Client: An arginine stands on a loop beside the strands of this site, on a DUF5348 domain-containing protein from Eubacteriales.

The target is: MIGQLIWNHDRPDIAFDTGALYGGLHRGDCFQCRVDERWLNVRLEYANDWVLIHSDGSIPIRYGVLVRI

The starting minibinder is: MSEEKKEELVQSLIQLLREAGFFDDLEEESQRFMARAILNGVVRDGFSEEFIRSTIAAFVQPALERNRDRTIRRILRVARRFREEYERVKAQ

Consultant: Every structure and verdict here comes from computed predictions, not from measured binding. Swaps are always in the binder, and each round is compared with the current lead, initially the starting design.

Client: What about F22M and L26I? F22 makes a backbone hydrogen bond to target R62, and L26 rests against target R62, G64 and V65.

Consultant: The pair is predicted to be severely damaging. No reliable pose emerges, so contacts cannot explain why.

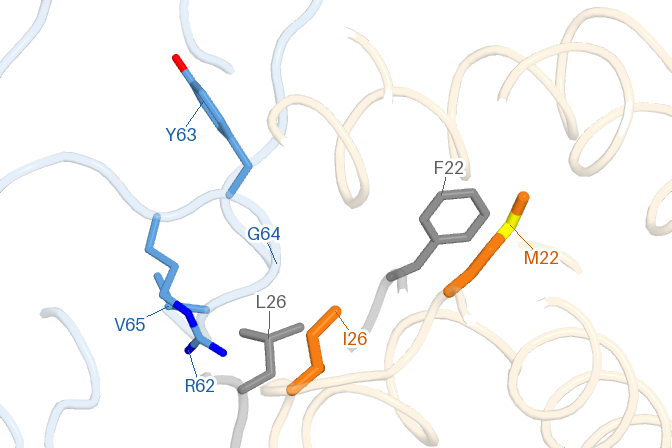
L26I and F22M beside target R62 to V65, with old side chains gray, new ones orange and target residues blue. In every panel, a dashed line is a polar contact in that particular model; some don't hold up in repeat predictions, and the text doesn't count them.

Client: And L26F, F59Q and P62Q? Binder F59 covers target Q4, I6 and G64, while P62 grazes target Y63.

Consultant: Strongly damaging, by prediction. F26 keeps leucine's partners, and the glutamines hydrogen-bond to target Q4 and I61, but binder M34 loses its bond to Q4. Polar contacts may poorly replace an aromatic cover.

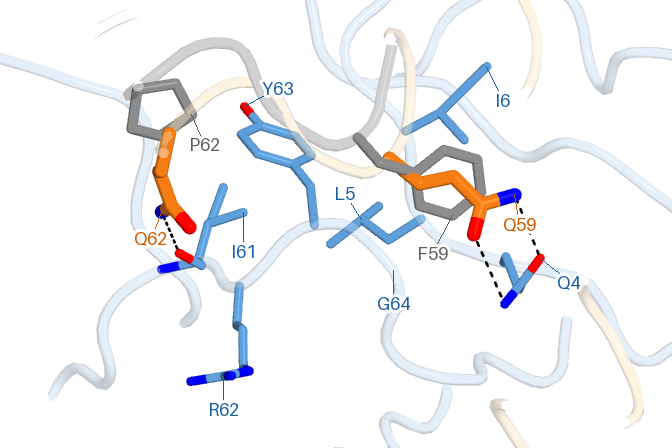
F59Q and P62Q near target Q4, I6, I61 and G64.

Client: E29R, F33I and N40Y? On the target, E29 touches L66, F33 nestles among I2, G3, Q4, F16, D17 and L66, and N40 skims D17.

Consultant: These are predicted to be very damaging, leaving no trustworthy pose. Shrinking the well-surrounded F33 is a plausible cause, though it is not isolated.

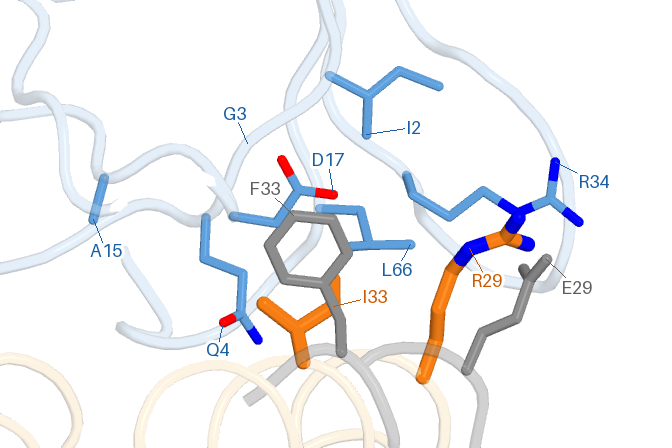
F33I and E29R, laid onto the earlier design's pose, near target I2, Q4, D17 and L66.

Client: M34G with A37F? M34 has that backbone bond to target Q4, and A37 hardly reaches target D17.

Consultant: The modelled effect is heavily damaging. F37 meets target A15 and G19, but G34 scarcely touches Q4, and binder D24 and Q61 release target R62 and W7. Glycine may loosen the second helix.

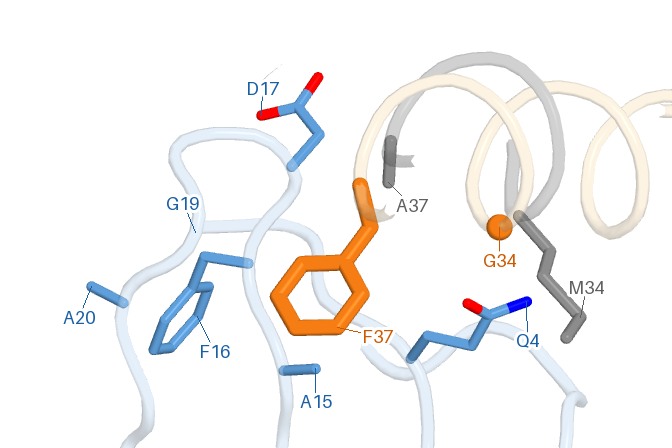
A37F and M34G near target Q4, A15, D17 and G19.

Client: Suppose A37F comes with L26F, replacing the leucine against target R62, G64 and V65?

Consultant: That too is predicted to be severely damaging. F37 spreads over target A15, F16, G19 and L21, but F26 retains only G64. Binder D24 loses its bond, and E27 its salt bridge to target R34, suggesting a displaced loop.

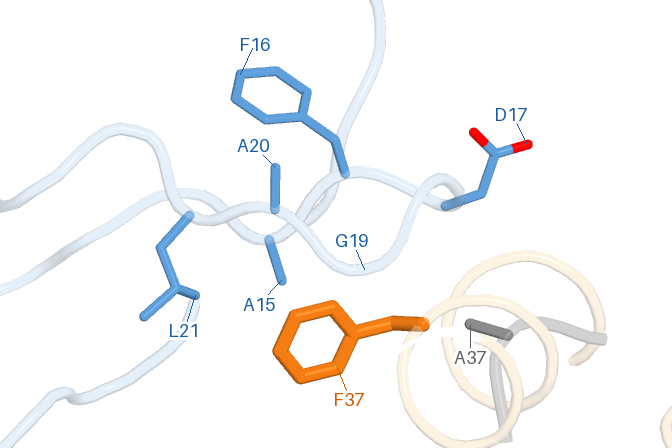
A37F among target A15, F16, G19 and L21.

Client: L26F with V60L, whose valine has no steady target contact?

Consultant: Again the prediction is strongly damaging. L60 makes no lasting contact, F26 keeps only target G64, and the same loop bonds vanish. Suspicion falls on L26F, although V60L could affect the fold.

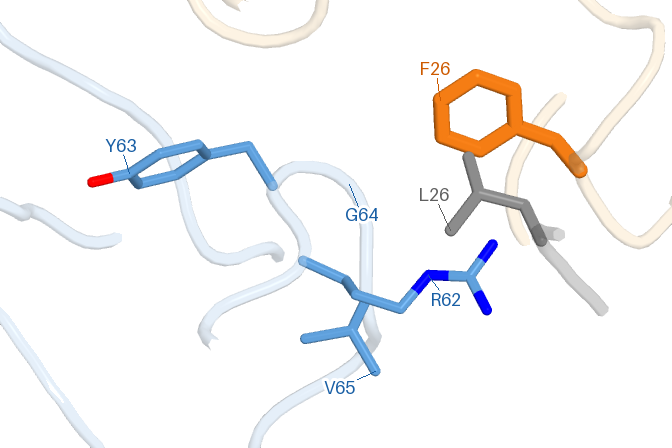
L26F beside target R62, G64 and V65.

Client: D24Y and A58V? D24 has a backbone bond to target R62; A58 touches target I6 and pairs backbones with W7.

Consultant: They are expected to be very damaging. Y24 has no steady partner, and V58 keeps I6 but loses the W7 bond. A branched side chain may hold the backbones apart.

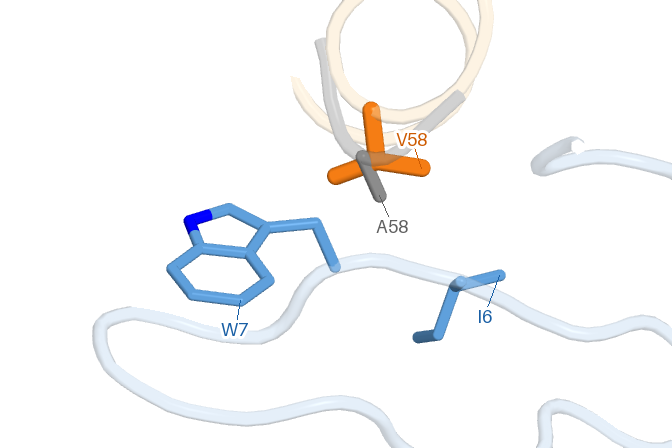
A58V beside target I6 and W7.

Client: D25E and L26Y? D25 only brushes target R62, which L26 leans on.

Consultant: This round is predicted to be highly damaging. E25 gains a backbone bond to target R62 and Y26 bonds to Y63's backbone, yet binder D24 and E27 lose bonds. The ring probably shifts the loop.

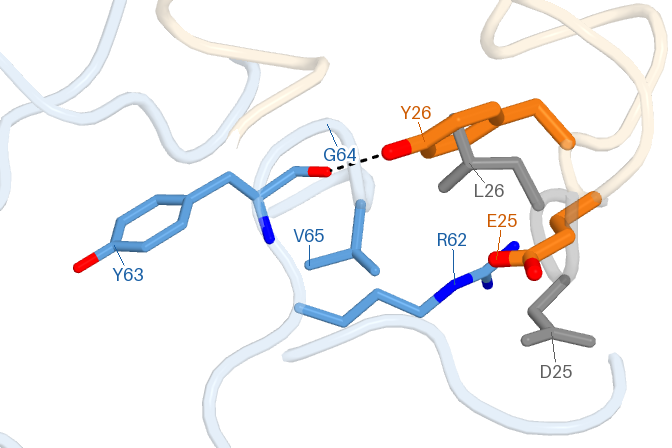
L26Y and D25E along target R62 to V65.

Client: F22K, E27P and Q61E? On the target, F22 bonds to R62, E27 pairs with R34 and the D36 and E37 backbones, and Q61 lies against W7.

Consultant: Severely damaging, the predictions say. K22 preserves the backbone bond, but P27 and E61 have no steady partners. Proline may distort the loop, though the blame cannot be divided.

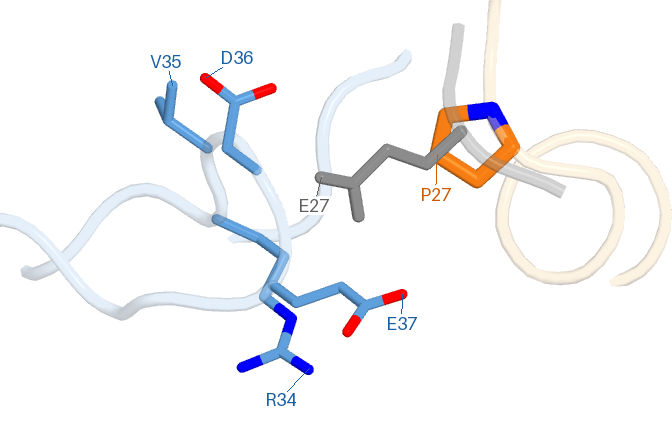
E27P near target R34, D36 and E37.

Client: L26M, S30E and R44L? Besides the leucine on target R62, G64 and V65, this changes S30, backbone-bonded to target Q4, and R44, which grazes target T18.

Consultant: The trio is predicted to be badly damaging. Without a dependable pose, the cause stays open.

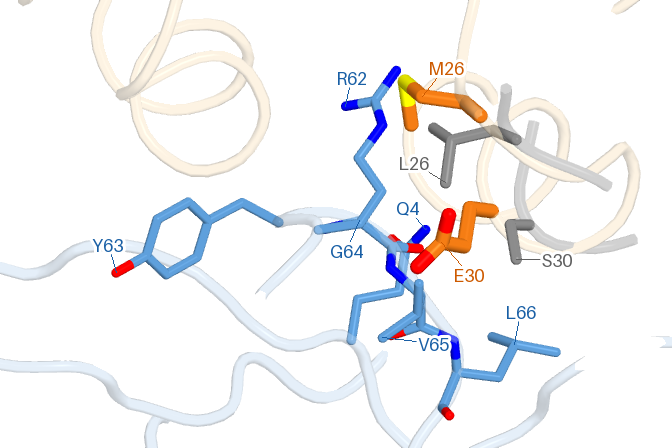
L26M and S30E, laid onto the earlier design's pose, near target Q4, R62, G64 and L66.

Client: L26F with P62Y, replacing the binder proline that skims target Y63?

Consultant: It comes out as strongly damaging in prediction. Y62 finds no stable partner, F26 holds only target G64, and binder D24 and E27 again lose bonds. Gains elsewhere apparently cannot compensate.

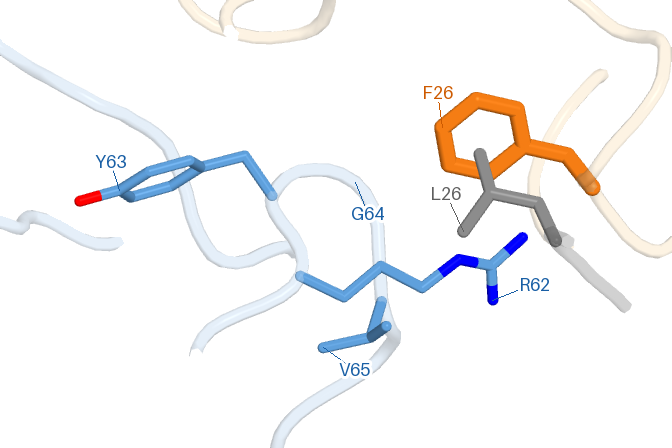
L26F near target R62 to V65.

Client: L26F, E27T and S30E, at positions touching target G64, R34 and Q4 respectively?

Consultant: These are predicted to be damaging, though less severely. F26 keeps only G64 and T27 disengages. However, E30 forms a salt bridge with target R62, and binder R36 another with target D17, which may soften the loss.

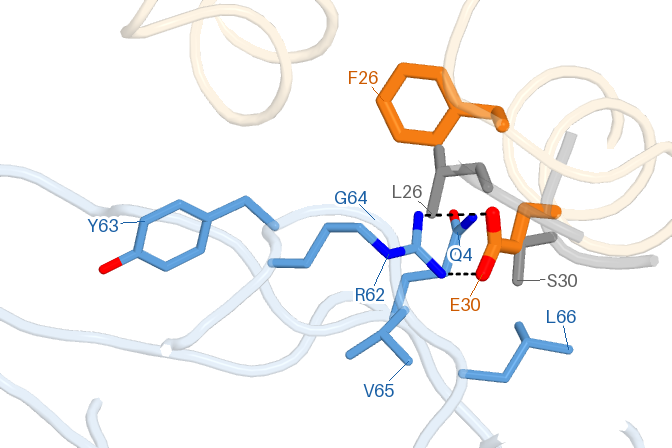
S30E and L26F near target Q4, R62, G64 and L66.

Client: S30E with G41R? The serine has its bond to target Q4, while G41 has no steady contact.

Consultant: This pair is predicted to be advantageous, and becomes the current lead. E30 keeps the Q4 bond, pairs with target R62 and touches G64 and L66. R41 bonds to target G19's backbone and reaches L21. Charge pairing and wider coverage probably outweigh the loss of some binder loop contacts, including E27's salt bridge, but neither swap earns sole credit.

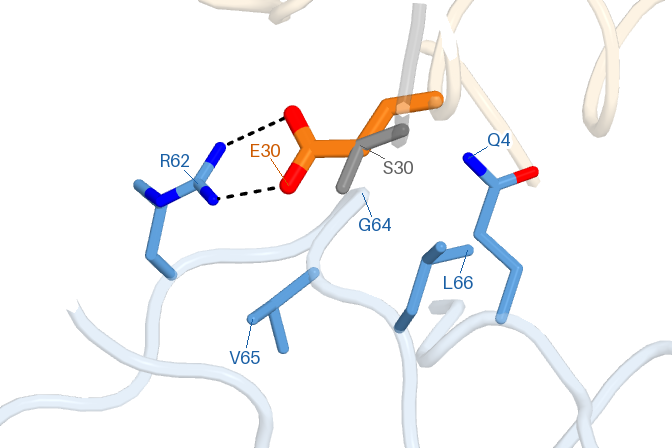
S30E among target Q4, R62, G64 and L66.

Client: From there, E30Q, A58G and R77A? E30 has that bridge to target R62, A58 bonds to target W7, and R77 lacks a steady partner.

Consultant: The computed result is severely damaging. G58 keeps its bond and A77 stays uninvolved. Q30 bonds to target Q4 and G64 but loses the salt bridge, so the missing charge is the likeliest cause.

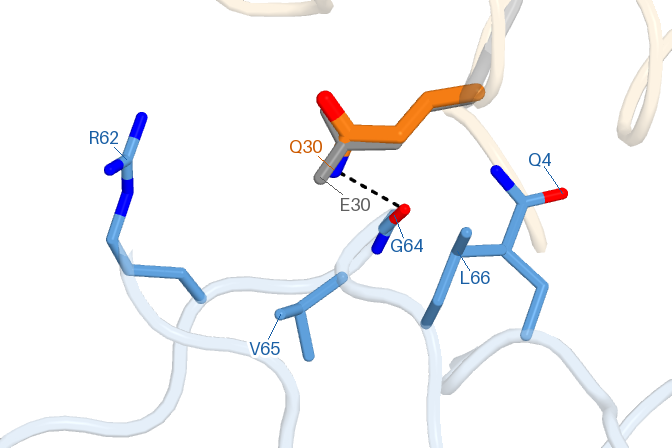
E30Q near target Q4, R62 and G64.

Client: D25N, A37F and A58G? In the current lead, D25 has a backbone bond to target R62, A37 just brushes target F16, D17 and G19, and A58 pairs with target W7.

Consultant: Together they are predicted to be advantageous, and all carry forward. N25 and G58 keep their backbone bonds, F37 covers target A15, F16, G19 and L21, and binder F59 regains target Q4 and G64. Filling that hydrophobic patch plausibly helps, although A37F is not isolated; its earlier companions, M34G and L26F, may have masked a benefit.

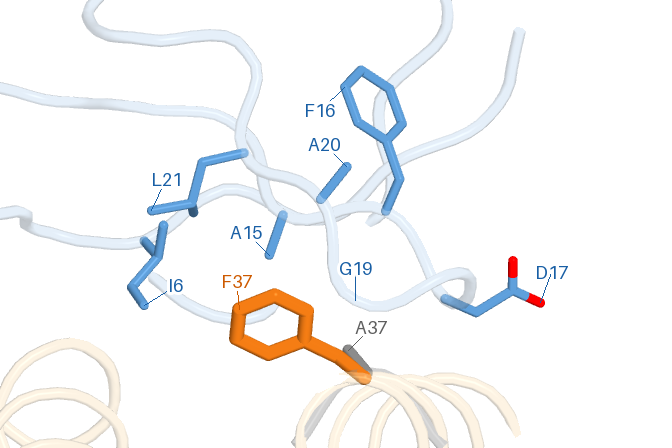
A37F beside target A15, F16, G19 and L21.

Client: F59V and R83K? F59 lies over target Q4, I6 and G64, and R83 has no steady contact.

Consultant: The change is predicted to be damaging. K83 remains uninvolved, while V59 only skims target I6, Y63 and G64. Valine seems too short to span this surface.

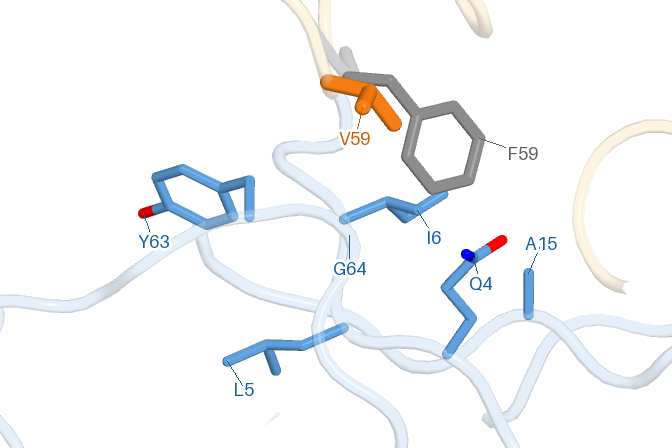
F59V near target Q4, I6, Y63 and G64.

Client: Which design is best overall?

Consultant: The one carrying D25N, S30E, A37F, G41R and A58G. That set is predicted to be strongly advantageous over the start, with a confidently modelled interface.

Its sequence is: MSEEKKEELVQSLIQLLREAGFFDNLEEEEQRFMARFILNRVVRDGFSEEFIRSTIAGFVQPALERNRDRTIRRILRVARRFREEYERVKAQ

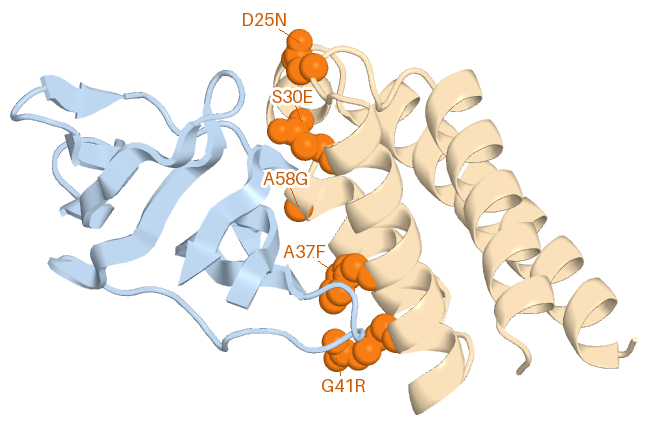
The whole final complex, with the target pale blue, the binder pale orange and side chains differing from the start as orange spheres.

Client: So what does this target want?

Consultant: The predictions favor a second helix that combines charge pairing with aromatic packing. Acidic E30 meets target R62, and basic R36 meets target D17. F33 sits among target I2, F16 and L66, with F37 over target A15 and L21. Polar N40 and R41 bond to the target backbone at D17 and G19.

Further along the binder, they favor a small residue at 58, pairing backbones with target W7, and an aromatic at 59 over target I6.

With the caution that swaps come in groups, they argue against neutralizing E30, shrinking F33 or F59, and placing glycine at 34 or proline at 27. They also favor keeping binder L26, since every round replacing it fares worse.